User: How can an antibody grip a site that mixes charged arginines with hydrophobic side chains and an alanine-rich loop, where hydrogen bonds must go to the backbone? The target is a DUF7673 domain-containing protein from Pseudomonadota.

Target sequence: MNTAALIQLWNVTQIHQGTSGARAAAGVLLGLYNGSRFPFDLTDLRVLDDSNLEAAMEVMRCDASRCQMEVHAWLNRLTGRHDFGQRFEHLAHEWRRKGKCKREYLDPLSPAHITIAAAAPDDAGDAA

Starting antibody Fv: VH: EVQLVQSGAEVKKPGSSVKVSCKASGGSFSTDVFSWVRQAPGQGLEWMGAILPVVDLTNYAQKFQGRVTITADESTSTAYMELSSLRSEDTAVYYCARTSDNSPPLPYWGQGTLVTVSS VL: NFMLTQPHSVSESPGKTVTISCTRSSGSIGDFPVQWYQQRPGSAPTTVIYEDKKRPSGVPDRFSGSIDSSSNSASLTISGLKTEDEADYYCQSGGDVVIWAVFGGGTKLTVL

Structure prediction before any mutation:
């Protein structure tokens, strides 16, 4: 998994709420999280700017070629949280996506929107 | 069963570097988080940094940024911590700790490596 | 950035109960798993509580963890104190930064 790309997409859904770009980023993540409940319209990729489109394509490529963990499990692992499954269900509820979120996963929390600060890879530090 | 075995004690001169190894056995090395924590004599535990080997992702405590380098070698299942520009204040026991992605996801600690910095 | 604050020392008699607090300075204590470590003199730390309340295999059930959202703190409670429980205890948690950990300052437990 490209963790920087995954974090970028997650942060877009949390910072830019109400935009078409945030809706598209949420759609990609929810489609990877559960494609049966949250099908994704590929034409929604067209609303992403070049940077977010690149991140979305990279996350999809990594997940498809080698799925080592689910996208919400990656975010739990990276942050030390254990509530990203519930946060994905709340994301789905907020966007009122096709398919229904599980009601038991919306309770008892109404989690605040959070962003994740990424650590730069050692190679990225050298490139600067 | 997750186990961590660290390299032996070292005596170093000021201004030199030390590289401590942490050999892991059991579990999945590449998807575990390896942390480095030090303890100066009579002091508490101090987090230095960590690595997630599968993606070569590192993070360092601000105090050690620029002096610490954490690496992993997947072929030998070994994590490394290198601390440069050593001072007497760097005299401590250096621990590696591993959080598995498998059950149970509790931290496991290495035995510690004493690094003594003296003239 | 945040801090975890523990009392410097606590003491209690054998057979009694002690509680060690761990107060988080910012962010919610309940949002991130809290670990507790025991360290006896001259030994590496060992995990006595993980994920707030869970005990590793081999840890006696007289060790328990709890979360108090109102005080933004975690607690380690040791009941039926034994002299072998005399050790340093550290809490640890994380934040919204990738692969990051913060330790409390540690608490010296003396069993008199």
């Amino acid at each position: 998994m490209n963790t920087a790309a995954l974090i970028q997409l997650w942060n877009v859904t949390q910072i830019h709420q109400g935009t078409s770009g945030a809706r598209a980023a949420a759609g990609v993540l929810l489609g990877l999280y559960n494609g049966s409940r949250f099908p994704f319209d590929l034409t929604d990729l067209r609303v992403l700017d070049d940077s977010n489109l690149e991140a979305a394509m990279e996350v999809m490529r990594c997940d498809a070629s080698r799925c080592q963990m689910e996208v919400h499990a990656w975010l739990n692992r990276l942050t030390g949280r254990h509530d990203f499954g519930q946060r994905f269900e709340h994301l789905a509820h907020e966007w009122r996506r096709k398919g229904k979120c599980k009601r038991e996963y919306l309770d008892p929390l109404s989690p605040a929107h959070i962003t994740i600060a990424a650590a730069a890879p050692d190679d990225a530090g050298d490139a600067a | 069963e997750v186990q961590l075995v660290q390299s032996g004690a070292e005596v170093k001169k000021p201004g030199s570097s030390v590289k401590v190894s942490c050999k892991a056995s059991g579990g999945s090395f590449s998807t575990d988080v390896f942390s480095w924590v030090r303890q100066a004599p009579g002091q508490g535990l101090e987090w230095m940094g960590a690595i997630l080997p599968v993606v070569d992702l590192t993070n360092y405590a601000q105090k050690f940024q620029g002096r610490v380098t954490i690496t992993a070698d997947e072929s030998t299942s070994t994590a490394y911590m290198e601390l440069s520009s050593l001072r007497s204040e760097d005299t401590a026991v250096y621990y590696c700790a591993r959080t598995s992605d498998n059950s149970p996801p509790l931290p496991y600690w290495g035995q510690g490596t004493l690094v003594t910095v003296s003239s | 950035n945040f801090m975890l604050t523990q009392p410097h020392s606590v003491s209690e008699s054998p057979g009694k109960t002690v509680t060690i607090s761990c107060t988080r300075s910012s962010g919610s204590i309940g949002d991130f798993p809290v670990q507790w470590y025991q360290q006896r003199p001259g030994s590496a730390p060992t995990t006595v509580i993980y994920e707030d309340k869970k005990r590793p295999s081999g840890v006696p059930d007289r060790f328990s963890g709890s979360i108090d959202s109102s005080s933004n703190s975690a607690s380690l409670t040791i009941s039926g104190l034994k002299t072998e429980d005399e050790a340093d205890y550290y809490c640890q948690s994380g934040g919204d930064v990738v692969i990051w950990a913060v330790f409390g300052g540690g608490t010296k437990l003396t069993v008199l």

Reply: It has to place polar partners and nonpolar surfaces close together. Every structure here, like every gain, loss or lack of effect, is estimated by computation rather than measured. H: and L: mark the antibody's heavy and light chains, unprefixed residues belong to the target, and numbering is sequential along each chain.

User: What happens with L:P33D and L:D96E together?

Reply: Predicted binding is essentially unchanged, so the starting design remains the parent sequence, on which the next mutant is built. In CDR-L1, L:Pro33 only grazes Gly80 and Arg81, whereas aspartate hydrogen-bonds to His82. In CDR-L3, glutamate keeps the backbone hydrogen bond that L:Asp96 makes with Ala117 but loses the salt bridge to Arg81. The gain and loss may cancel, or both may matter little.

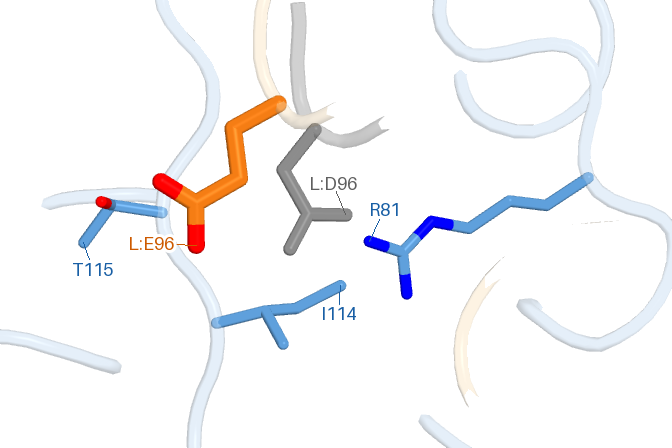
L:D96E is shown with the old side chain in gray, the new one in orange, and target residues Arg81, Ile114 and Thr115 in blue. The close-ups each come from a single predicted structure, whose polar contacts are dashed; a bond that most other predictions lack is treated as absent in the text.

User: What about H:V55L in CDR-H2?

Reply: This mutant ranks far lower and is dropped. H:Val55 rests against Thr3, but with leucine the complex cannot be modelled reliably. The longer side chain may fit poorly, though there are no trustworthy new contacts to confirm that.

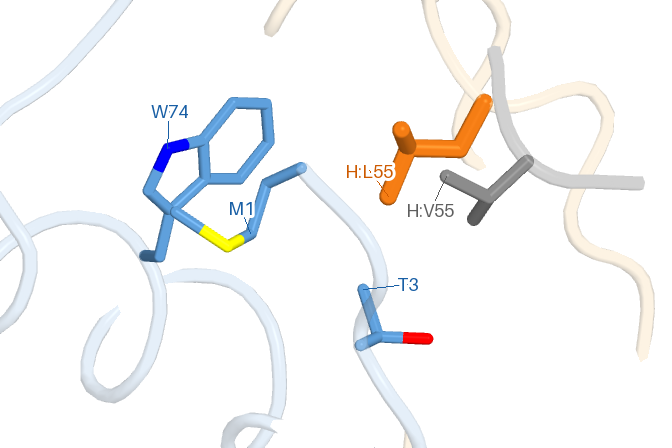
H:V55L is shown with target residues Met1, Thr3 and Trp74.

User: And H:L57I, in the same loop?

Reply: The substitution is predicted to be harmless, with no gain, so the parent sequence stays. Both leucine and isoleucine merely brush Thr3 and Leu78. With so little contact, moving the side chain's branch point probably matters little.

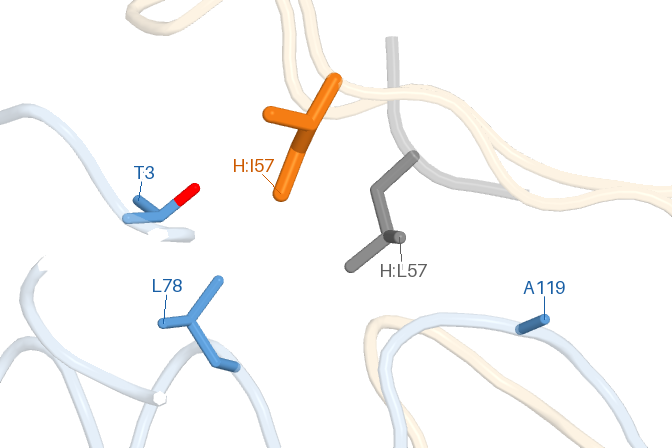
H:L57I appears with target residues Thr3, Leu78 and Ala119.

User: How does L:D96N fare?

Reply: Predicted affinity increases, and this mutant becomes the parent sequence. Trading the carboxylate for a neutral amide of similar size removes the Arg81 salt bridge, but L:Asn96 settles against Ile114 and retains the backbone bond to Ala117. Elsewhere, H:Gln62 gains a hydrogen bond to Asp122, as does L:Asp31 to Ser110. These additions may outweigh the salt bridge, whose charges are costly to strip of water.

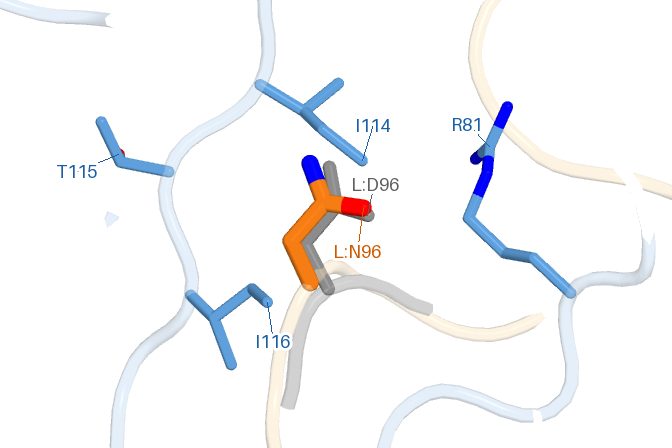
L:D96N is drawn with target residues Arg81, Ile114, Thr115 and Ile116.

User: What do H:P105G and L:W100P do as a pair?

Reply: They are computed to be unfavorable, and neither is kept. In CDR-H3, H:Pro105 lies against His82, which glycine hardly reaches. In CDR-L3, L:Trp100 meets Pro121, while proline finds no lasting partner. The antibody shifts, gaining contacts at Thr79, Arg81 and His82, but L:Asn1 leaves Pro121 and L:Asp31 leaves Ser110 and Pro111. Lost nonpolar surface or altered loop shape could be responsible, and the blame cannot be assigned to either substitution.

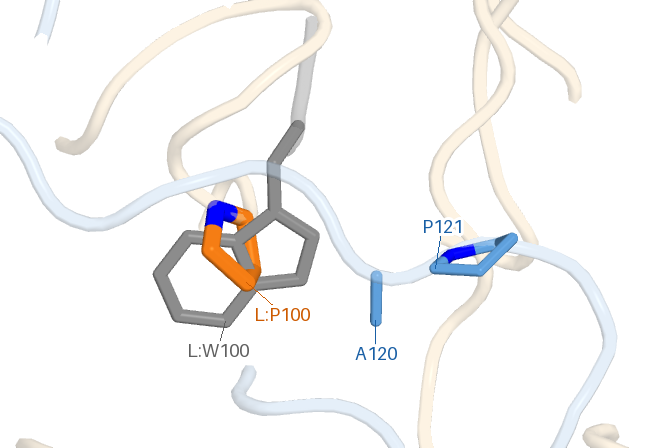
L:W100P is shown with target residues Ala120 and Pro121.

User: What about H:D32N with H:P105V?

Reply: Predicted binding is improved, and both enter the parent sequence. In CDR-H1, H:Asp32 has no consistent target contact, whereas asparagine hydrogen-bonds to the helical Arg77. H:Val105 sits against Gly80, where the proline meets His82 instead. H:Thr99 and H:Ser100 also gain hydrogen bonds to Arg77, and H:Pro104 reaches Gly80, although H:Gln62 loses its bond to Asp122. A fuller network around Arg77 is a plausible cause, but neither substitution can be credited alone.

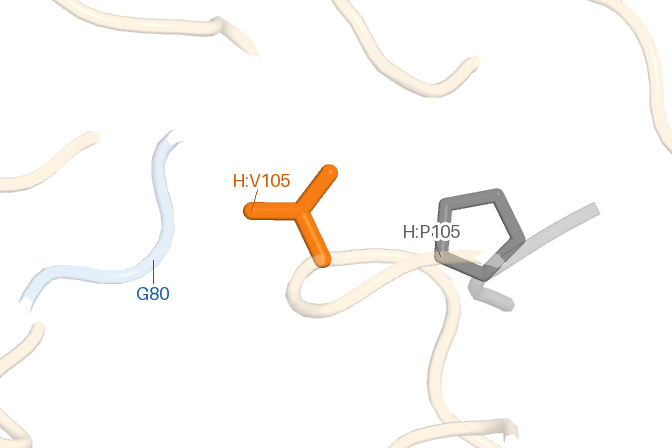
H:P105V is shown with target residue Gly80, with the old binder laid onto the new pose.

User: How does L:N96E compare with that parent sequence?

Reply: It ranks about level, so asparagine stays. Here L:Asn96 hydrogen-bonds to Arg81 and touches Ile114. Glutamate loses both interactions but preserves the backbone bond to Ala117, like every residue tried at this position. Meanwhile H:Pro104 and L:Pro33 gain contact with Arg81, and L:Val98 with Leu78, perhaps compensating. This cautions against explaining the L:D96N result by charge removal alone.

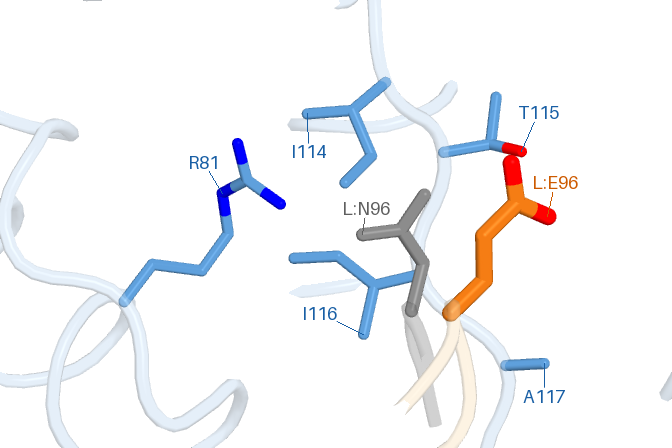
L:N96E appears with target residues Arg81 and Ile114 through Ala117.

User: What is the effect of H:N59L in CDR-H2?

Reply: Predicted affinity decreases, and the substitution is set aside. H:Asn59 only skims Ala118, while leucine lies against Ala119 and Ala120, and L:Val98 gains contact with Leu78. A hydrophobic side chain beside alanines seems well matched, so the contacts do not explain the decline.

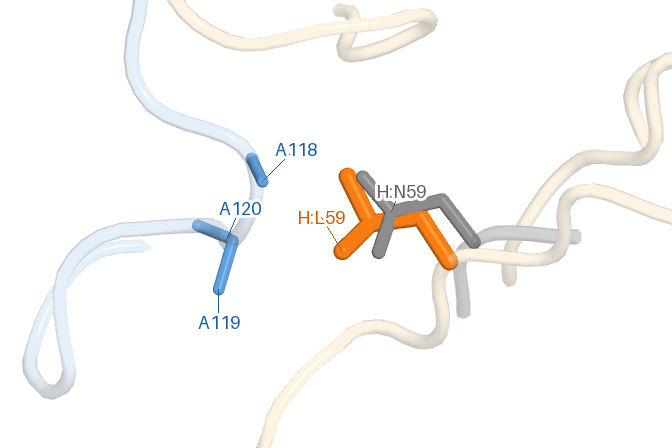
H:N59L is drawn with target residues Ala118, Ala119 and Ala120.

User: And H:T31D in CDR-H1?

Reply: It is predicted to be harmful, so threonine remains. Both residues touch Met69 and make a backbone hydrogen bond to Arg77, so no lost contact accounts for the result. One possibility is that a carboxylate is poorly accommodated beside the nonpolar methionine, where threonine can offer a methyl group.

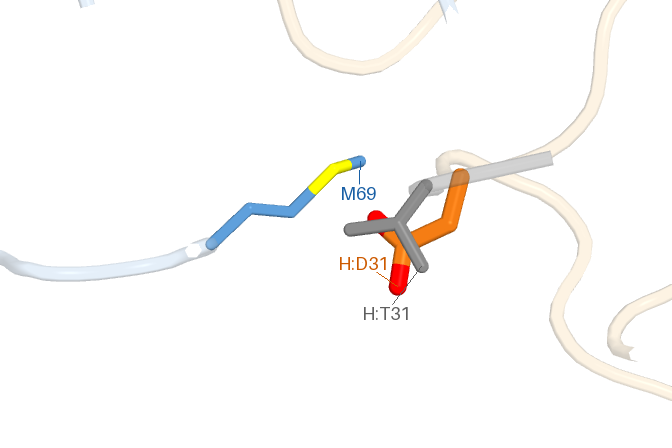
H:T31D is shown with target residue Met69.

User: What does L:P33Y do?

Reply: The mutant ranks lower and is not carried forward. In this parent sequence L:Pro33 leans on His82, and tyrosine does too. However, L:Asp31 loses its packing against Ser110, and L:Glu51 in CDR-L2 loses its own against His82. Since the smaller aspartate is tolerated here alongside L:D96E, the ring's bulk seems a likelier cause than the loss of proline.

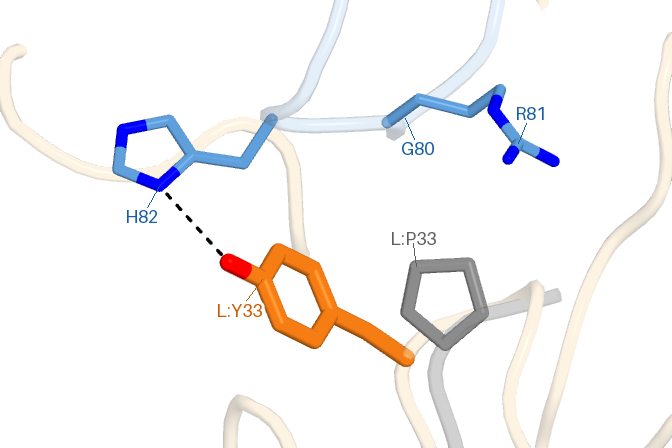
L:P33Y appears with target residues Gly80, Arg81 and His82.

User: How does H:V55L behave in the current parent sequence?

Reply: Predicted binding is reduced, and valine is retained. H:Val55 now nestles against the helical residues Thr3 and Trp74. Leucine keeps Trp74 but exchanges Thr3 for Met1. Its lower rank in both backgrounds suggests that this spot suits the shorter, beta-branched shape, and that hydrophobicity alone is insufficient.

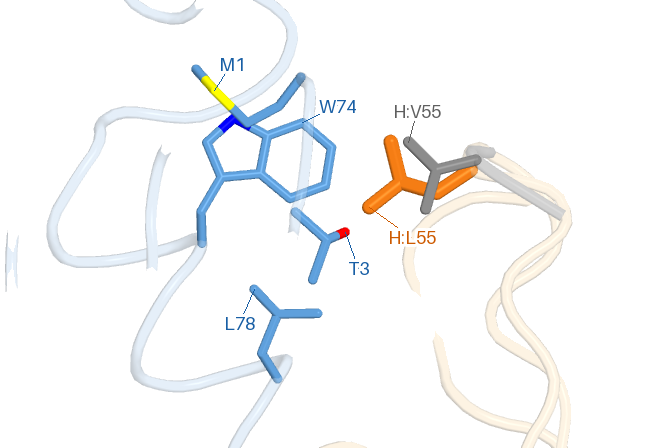
H:V55L is drawn with target residues Met1, Thr3, Trp74 and Leu78.

User: What about combining H:L52Y and L:D31M?

Reply: The combination is computed to be unfavorable, leaving the parent sequence as it is. In CDR-H2, H:Leu52 contacts Arg77, and tyrosine spreads across Trp74, Arg77 and Leu78. H:Pro104 also reaches Arg77, but H:Thr31 loses its backbone bond there. In CDR-L1, methionine preserves the Pro111 contact and the backbone bond to Arg81, yet gives up the hydrogen bond and packing that L:Asp31 has with Ser110. The lost polar interactions may outweigh the added surface, though either substitution could be responsible.

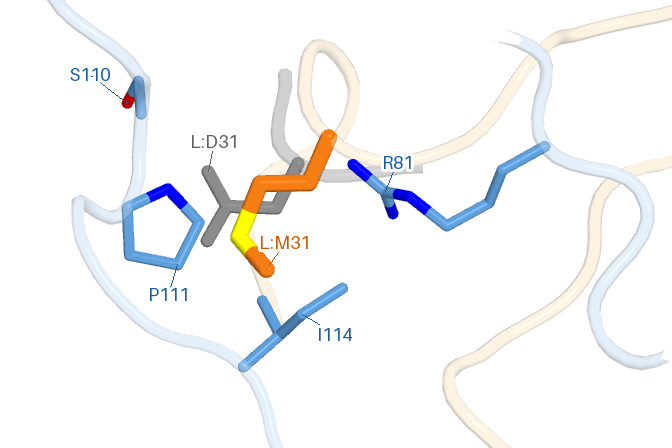
L:D31M is shown with target residues Arg81, Ser110, Pro111 and Ile114.

User: And L:F32Q, at the neighboring light-chain position?

Reply: Predicted affinity holds roughly steady, and phenylalanine stays. L:Phe32 has only glancing contact with Arg81 in this parent sequence, as glutamine does with Thr79 and Arg81. L:Pro33 gains contact with Arg81, while H:Thr99 loses its hydrogen bond to Arg77 and L:Asp31 disengages from Ser110. The aromatic ring appears dispensable, and losing Ser110 need not be costly in itself.

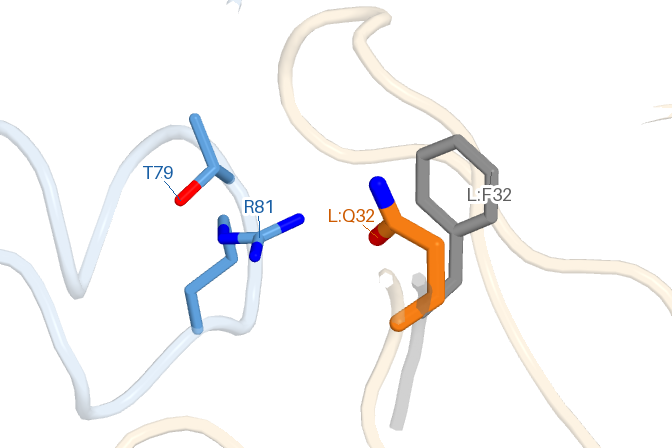
L:F32Q appears with target residues Thr79 and Arg81.

User: What happens with L:I99L in CDR-L3?

Reply: It is predicted to be helpful and joins the parent sequence. Both isomers form a backbone-to-backbone hydrogen bond with Leu78. Leucine gives up isoleucine's packing against that residue, while H:Leu52 gains contact with Trp74. The different branching may let the interface settle more comfortably, but the contacts offer no clear explanation.

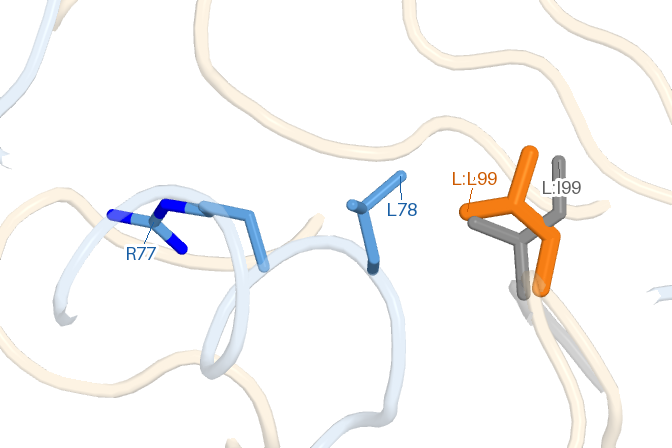
L:I99L is drawn with target residues Arg77 and Leu78.

User: Which design ranks highest overall?

Reply: The one carrying H:D32N, H:P105V, L:D96N and L:I99L. It ranks far higher than the start, and its interface is predicted with confidence.

Final sequence: VH: EVQLVQSGAEVKKPGSSVKVSCKASGGSFSTNVFSWVRQAPGQGLEWMGAILPVVDLTNYAQKFQGRVTITADESTSTAYMELSSLRSEDTAVYYCARTSDNSPVLPYWGQGTLVTVSS VL: NFMLTQPHSVSESPGKTVTISCTRSSGSIGDFPVQWYQQRPGSAPTTVIYEDKKRPSGVPDRFSGSIDSSSNSASLTISGLKTEDEADYYCQSGGNVVLWAVFGGGTKLTVL

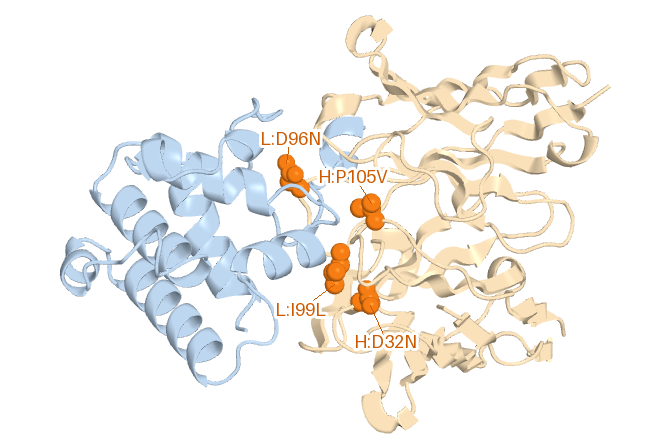
The whole final complex shows the target in pale blue and the binder in pale orange, with side chains that differ from the start as orange spheres.

User: What does this target want from a binder?

Reply: The predictions favor hydrogen bonds around Arg77, from neutral polar H:Asn32 and H:Thr99 and through backbone bonds involving H:Thr31, H:Ser100 and H:Asp101. Beside these, they favor aliphatic side chains: H:Leu52, H:Val54 and H:Val55 against Trp74, and H:Pro104 and H:Val105 against Gly80. The evidence for H:Asn32 and H:Val105 applies to them as a pair.

In the light chain, the favored design pairs the backbones of L:Asn96 and L:Val98 with Ala117, and that of L:Leu99 with Leu78. Asparagine outranks aspartate at L:96, although glutamate is tolerated. L:Asp31 meets Arg81, Ser110 and Pro111, compact L:Pro33 meets His82, and nonpolar L:Val97 and L:Trp100 cover the loop around Ala120.

The predictions argue against leucine at H:55 or H:59, aspartate at H:31 and tyrosine at L:33, and against pairing H:P105G with L:W100P or H:L52Y with L:D31M. Overall, they favor modest changes of shape and polarity that preserve the backbone hydrogen bonds over larger side chains that simply touch more of the target.